# Side-chain changes in a nanobody against a helix-turn-helix regulator

The starting design is a nanobody (VHH) set against a helix-turn-helix transcriptional regulator from Eubacteriales.

Target sequence: MRYYEKIREIREDRGYTQQQIADILCVGQRTYSDYESGKTRIPLESAMLLARFYNVSLDYLVGITECAYPYPKTK

Starting nanobody: QVQLQESGGGLVQAGGSLRLSCAASGNISSFAFMGWYRQAPGKEREFVAGILFDLTKYADSVKGRFTISRDNAKNTVYLQMNSLKPEDTAVYYCAALRNGPPGFYWGQGTQVTVSS

Predicted structure:
């Protein structure tokens, strides 16, 4: 599974539309759709915001791990 | 049950200002995103401004004129709208987004009308 396919899967599982996530990231819906199809590489800052928003690790967001629990945060 | 209630809409002349308020029934700090959308007659609802965690976001059409803020003590999100134009005429909706289902919560809307 490609990393952008995992990002799409998480959004769909959480019940958000592409437009809703695009608004949160302050990009056009077409731009966000291109991130999920792999036509445009998602900026690292946008991926970090998504991981924070979904409350998952960046590794989980991009499919490096199957573990959905976020890593412990610093004090 | 989360409830959102908008207020502060009305009729204003071009160049004027309005301040919209959105009061929430729950703790607004529990929402990852809160924001404002608007819908003009015959058009789709569009994003205006939002707060994602501690980051503010604005549509290009309102940058420099509108300011979003929140007051956690009053459990309220505000939209300060300055230099209003007739193109800003719409029903303005407050929205909140929780991490996880259900997704978006919407208010009932408040009418803003800007006369030329």
């Amino acid at each position: 599974m490609r990393y952008y396919e995992k990002i799409r899967e998480i959004r769909e599982d959480r019940g958000y539309t592409q437009q809703q996530i695009a608004d949160i990231l302050c990009v056009g819906q077409r731009t966000y759709s291109d991130y999920e199809s792999g036509k445009t590489r998602i900026p690292l800052e946008s991926a970090m915001l998504l991981a924070r928003f979904y409350n998952v690790s960046l590794d989980y967001l991009v499919g490096i791990t199957e573990c959905a629990y976020p890593y412990p945060k610093t004090k | 049950q989360v409830q959102l209630q908008e207020s502060g809409g009305g009729l204003v002349q071009a160049g004027g200002s309005l301040r919209l308020s959105c009061a929430a029934s729950g703790n607004i700090s529990s929402f990852a995103f809160m924001g404002w959308y608007r819908q003009a007659p015959g058009k789709e609802r569009e994003f205006v401004a939002g707060i994602l965690f501690d980051l503010t976001k604005y549509a290009d059409s309102v940058k420099g004129r509108f300011t979003i803020s929140r007051d956690n003590a009053k459990n309220t999100v505000y939209l300060q709208m300055n230099s209003l134009k007739p193109e800003d005429t719409a029903v303005y909706y407050c929205a909140a987004l929780r991490n996880g289902p259900p997704g978006f919560y919407w208010g009932q809307g408040t009418q803003v009308t800007v006369s030329s």

Numbering is sequential along each chain, not an antibody scheme. All structures and binding outcomes here come from computation rather than measurement.

The nanobody's A32, F33, L52, F53 and L97 cover a hydrophobic patch formed by target Y16, I24, L49 and F53. Framework Y37 and F47 meet target D23, while D54 in CDR2 forms a salt bridge with target R52. CDR3 adds hydrogen bonds around target R14 and Y16.

## 1. K57→W

Under K57→W, predicted binding is worse. The CDR2 lysine lies against target C26, whereas the tryptophan variant cannot be placed reliably on the target. A rigid double ring may be too bulky beside this loop.

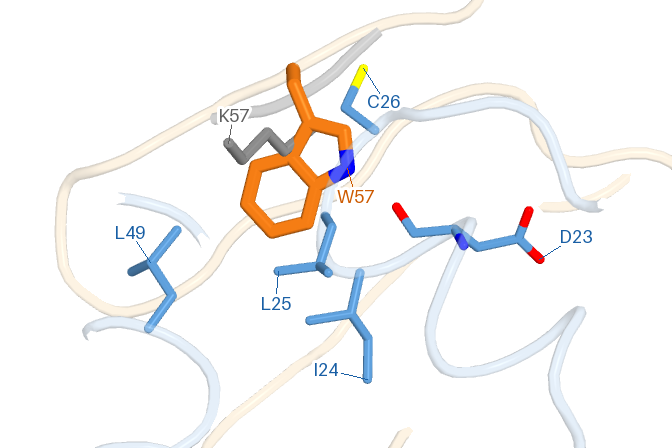
K57→W laid onto the earlier pose near target I24, L25 and C26, with the old side chain gray, the new one orange and target residues blue. Dashes in these pictures mark polar contacts in a single prediction; some don't hold up in repeat predictions, and the text doesn't count them.

## 2. L52→Y, F53→D, L97→M

The predicted affinity with L52→Y, F53→D and L97→M trails that of the current lead, still the starting design. All three original residues touch the target's hydrophobic patch, and the variant's placement is uncertain. Putting a charge against target F53 could be costly, but no change is isolated.

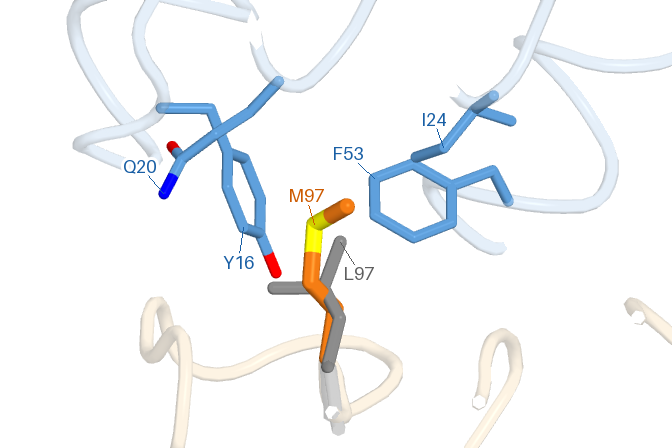
L97→M near target Y16, Q20, I24 and F53.

## 3. A32→I, R98→F, G103→V

For A32→I, R98→F and G103→V, the binding outlook is likely neutral. Isoleucine keeps alanine's contact with target F53, while CDR3 positions 98 and 103 lose a backbone hydrogen bond and a faint contact with target Y16. Binder P102 and F104 gain contacts with target Y16 and I24, perhaps compensating.

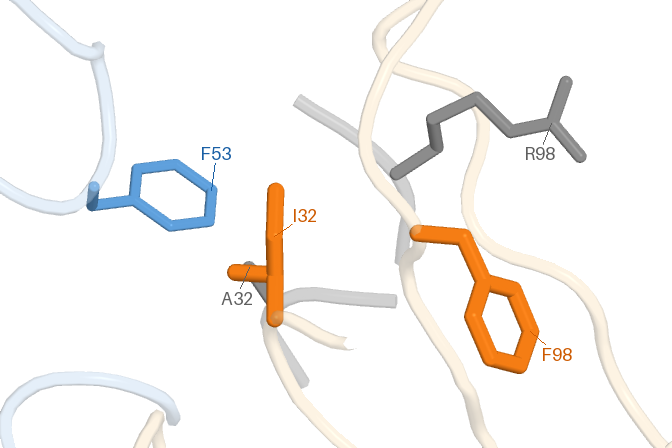
A32→I and R98→F with target F53.

## 4. F104→Y

Grafting F104→Y onto the current lead leaves its modelled grip about the same. Either CDR3 ring rests against target Q20, and the added hydroxyl finds no evident partner.

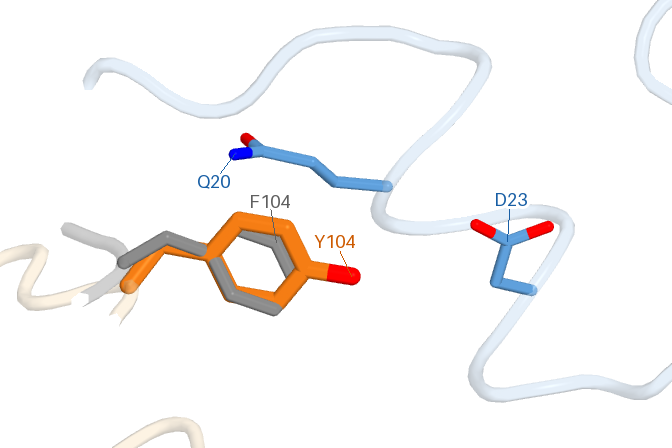
F104→Y near target Q20 and D23.

## 5. K57→R, R98→E, P101→G

The variant with K57→R, R98→E and P101→G is predicted to bind about as well as the current lead. Arginine, long and flexible like lysine, stays against target C26. Binder position 98 loses its backbone hydrogen bond to target Y16 and G101 gains one, possibly an even trade.

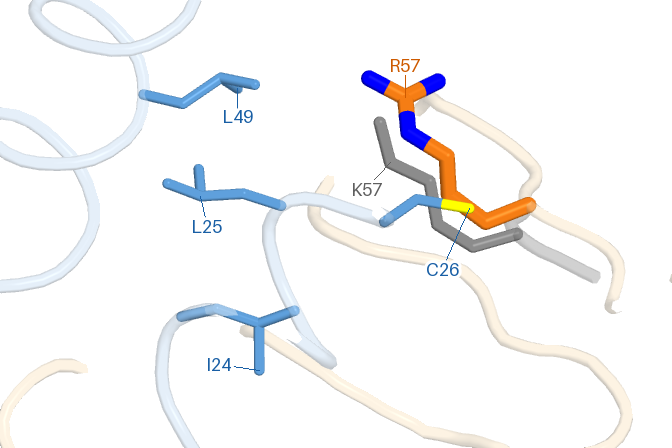
K57→R near target I24, L25, C26 and L49.

## 6. N99→P

N99→P seems not to matter for predicted binding. The CDR3 asparagine hydrogen-bonds to target R14 and the backbone of target F53, and touches target Y54. Proline only grazes target Y16 and F53, suggesting that those bonds contribute little net benefit.

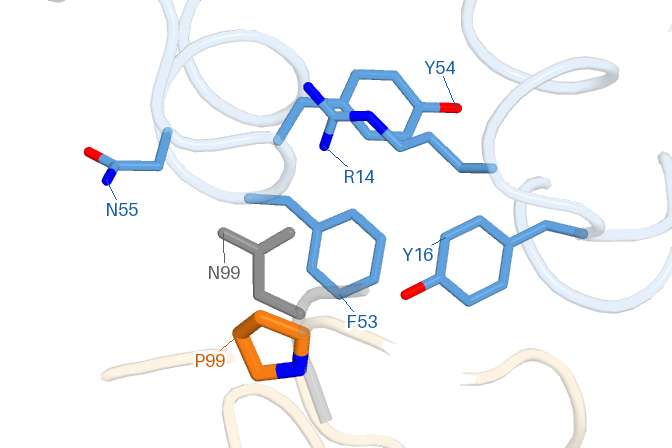
N99→P near target R14, Y16, F53 and Y54.

## 7. G100→Q

Under G100→Q, computed binding is essentially unaffected. Glycine's backbone hydrogen bond to target Y16 disappears, but binder N99 and P102 settle against target F53 and Y16. CDR3 appears able to exchange one contact for another.

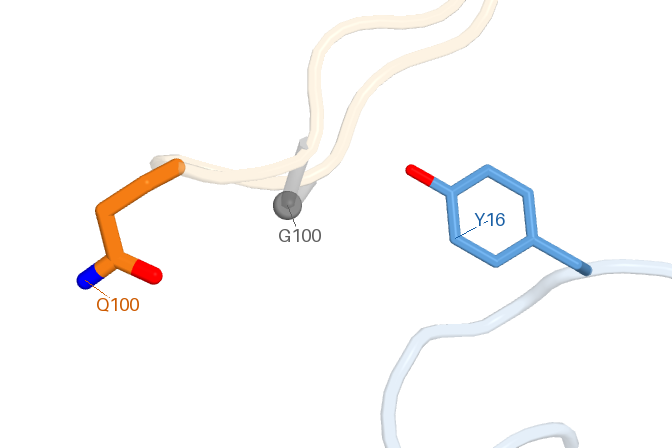
G100→Q with target Y16.

## 8. M34→I, D54→E, Y58→E

The predicted affinity with M34→I, D54→E and Y58→E exceeds that of the current lead, and all three carry forward. The longer E54 keeps the salt bridge to target R52, and binder P102 gains contact with target G15. Position 34 has no lasting target contact, and position 58 still only brushes target C26. Glutamate's reach may help, but the credit cannot be divided.

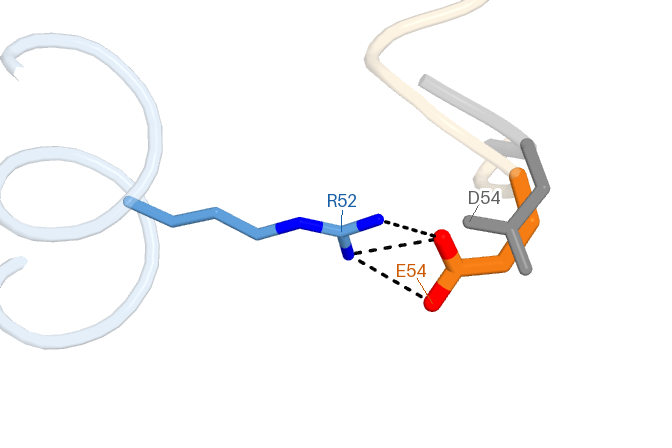
D54→E with target R52.

## 9. R98→E

For R98→E alone, the binding outlook is likely neutral. In this lead, arginine only skims target Y16, and glutamate makes no consistent contact. Tolerance of a charge reversal suggests that this side chain lies outside the working interface.

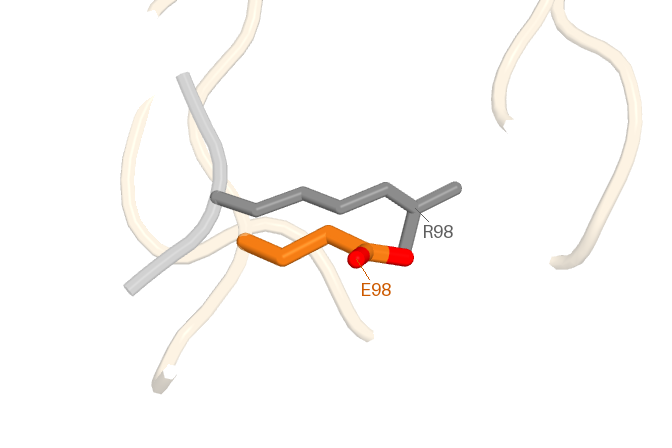
R98→E, with no target residue close enough to draw.

## 10. F53→W

Grafting F53→W onto the current lead loosens its predicted grip. The binder's phenylalanine sits against target R52 and F53, while tryptophan leaves the complex without a dependable arrangement. Being aromatic is apparently insufficient, and shape probably matters too.

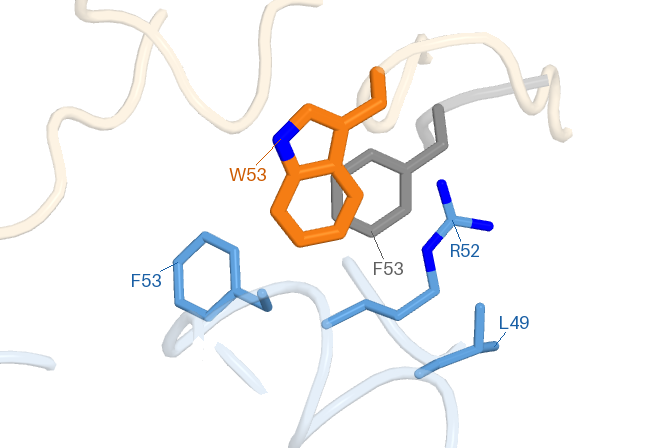
Binder F53→W near target L49, R52 and F53.

## 11. G103→D

The G103→D variant is predicted to bind better and becomes the current lead. Glycine lightly touches target Y16 and Q20, and aspartate holds no persistent contact. The contacts do not explain the gain.

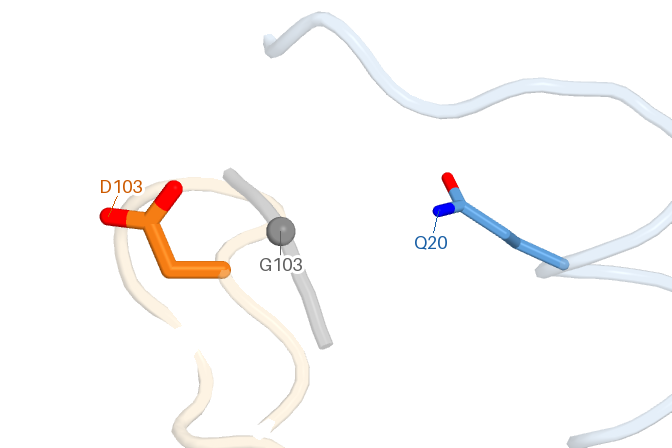
G103→D with target Q20.

## 12. F33→W

F33→W seems to hurt predicted binding. Both CDR1 rings lie against target I24, so the larger one brings no new partner. The contacts do not reveal why it fares worse in this setting.

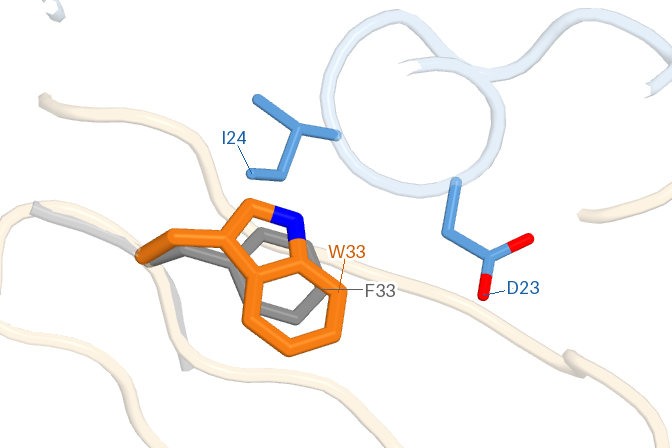
F33→W near target D23 and I24.

## 13. F33→W, K57→M, P101→G

Under F33→W, K57→M and P101→G together, predicted binding is better, and this becomes the current lead. W33 stays on target I24. M57 keeps lysine's contact with target C26 but not L25, and the backbone hydrogen bond to target Y16 passes from binder G100 to G101.

A flexible, uncharged methionine may suit this fairly nonpolar spot. Since F33→W alone is unfavorable, its companions presumably offset it or alter its fit, though neither is tested singly.

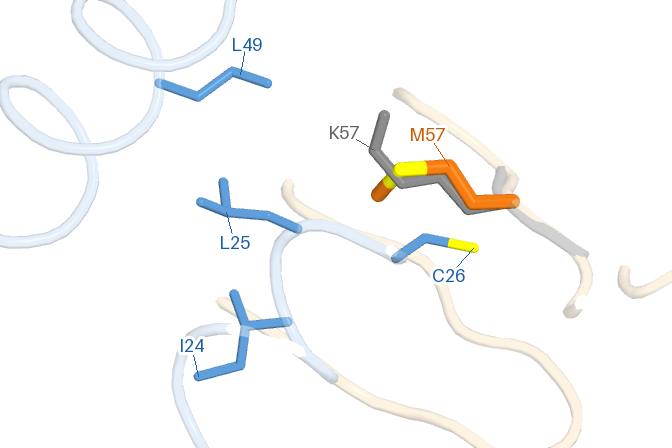
K57→M near target I24, L25, C26 and L49.

## 14. F53→V, L55→F, P102→G

The predicted affinity with F53→V, L55→F and P102→G falls far below that of the current lead. Valine loses phenylalanine's contacts with target R52 and F53, while F55 stays on target L49. Glycine gives up proline's contacts with target G15 and Y16 and its backbone hydrogen bond to Q20, merely grazing R14 and Y16.

Binder W33 and L52 now reach target F53, but L52 leaves target I24 and binder F47 leaves target C26. Losing two anchors at once plausibly explains the large drop, with the share of each unknown.

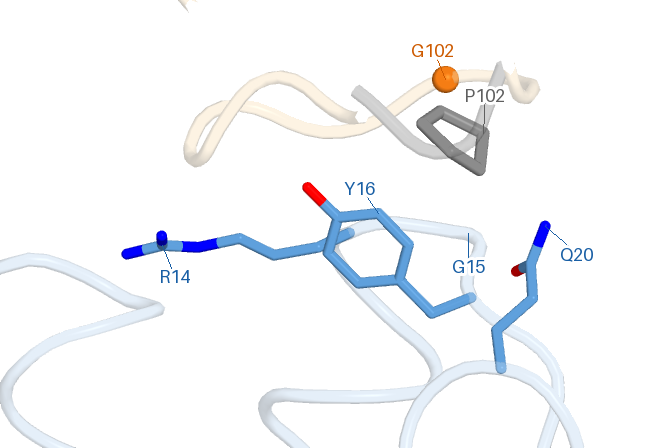
P102→G near target R14, G15, Y16 and Q20.

## 15. L55→T

For L55→T, the binding outlook is likely negative. The CDR2 leucine meets target L49, a contact that the shorter, more polar threonine loses. Binder M57 gains target L25, apparently too little to compensate.

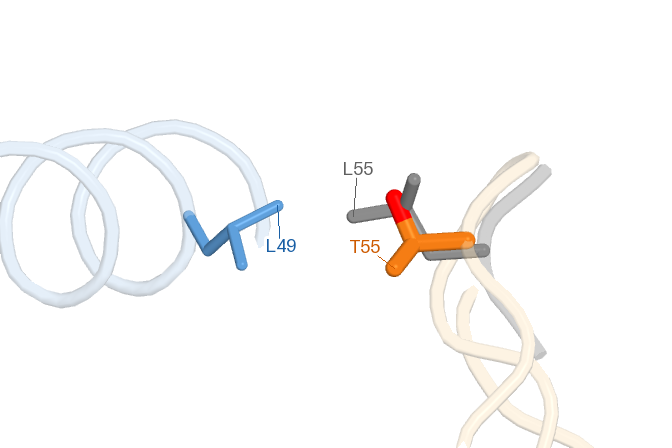
L55→T with target L49.

## 16. N99→P

Grafting N99→P onto the current lead improves its modelled grip, and the change is kept. Neither residue contacts the target consistently here, and binder A32 and F104 lose their contacts with target F53 and Q20. The contacts do not account for the gain. Proline may favor a useful shape in the altered CDR3, which would fit its neutral result in the starting design.

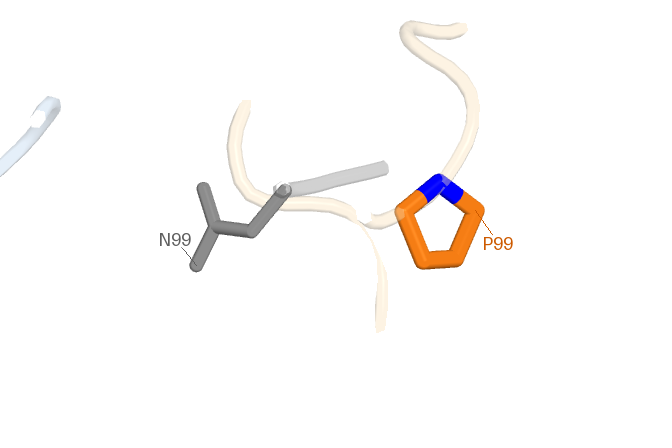
N99→P with the old binder laid onto the new pose and no target residue close enough to draw.

## 17. L97→V

The L97→V variant is predicted to bind worse than the current lead. Both side chains touch target Y16 and F53. Binder A32 regains target F53, and G101 and F104 engage target Y16, but P102 loses its backbone hydrogen bond to target Q20. The shorter valine may fill the space less well and shift CDR3.

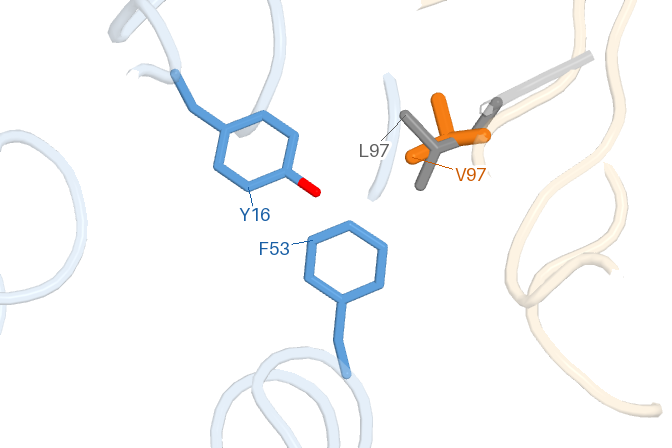
L97→V with target Y16 and F53.

## What the target wants from a binder

The best design is variant 16, which carries F33→W, M34→I, D54→E, K57→M, Y58→E, N99→P, P101→G and G103→D. It has a confidently modelled interface and is predicted to bind far better than the start.

Final nanobody: QVQLQESGGGLVQAGGSLRLSCAASGNISSFAWIGWYRQAPGKEREFVAGILFELTMEADSVKGRFTISRDNAKNTVYLQMNSLKPEDTAVYYCAALRPGGPDFYWGQGTQVTVSS

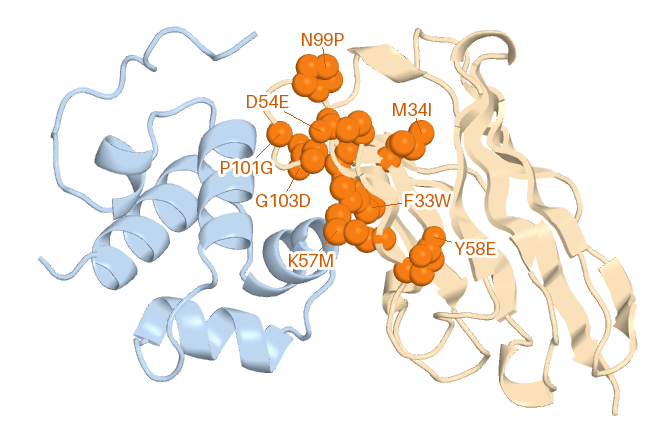
The final complex, with the target pale blue, the binder pale orange and side chains that differ from the start as orange spheres.

The predictions favor well-fitted hydrophobic cover: binder L52 on target I24 and L49, L55 on target L49, F53 on target R52 and F53, and L97 on target Y16 and F53. An aromatic at binder position 33 covers target I24, with tryptophan favored only alongside other changes.

Around this core, the favored design keeps an acid at position 54 for target R52, a flexible M57 by target L25 and C26, and P102 at target G15, Y16 and Q20. Framework Y37 and F47 hold target D23, though neither is varied. Binder position 98 is permissive, and P99 and D103 improve predicted binding without lasting contacts.

The predictions argue against tryptophan at binder positions 53 and 57, threonine at 55 and valine at 97. They also disfavor combinations that remove the binder's F53 ring or P102. Because a change can fare differently as its neighbors change, each is best judged in the design that will carry it.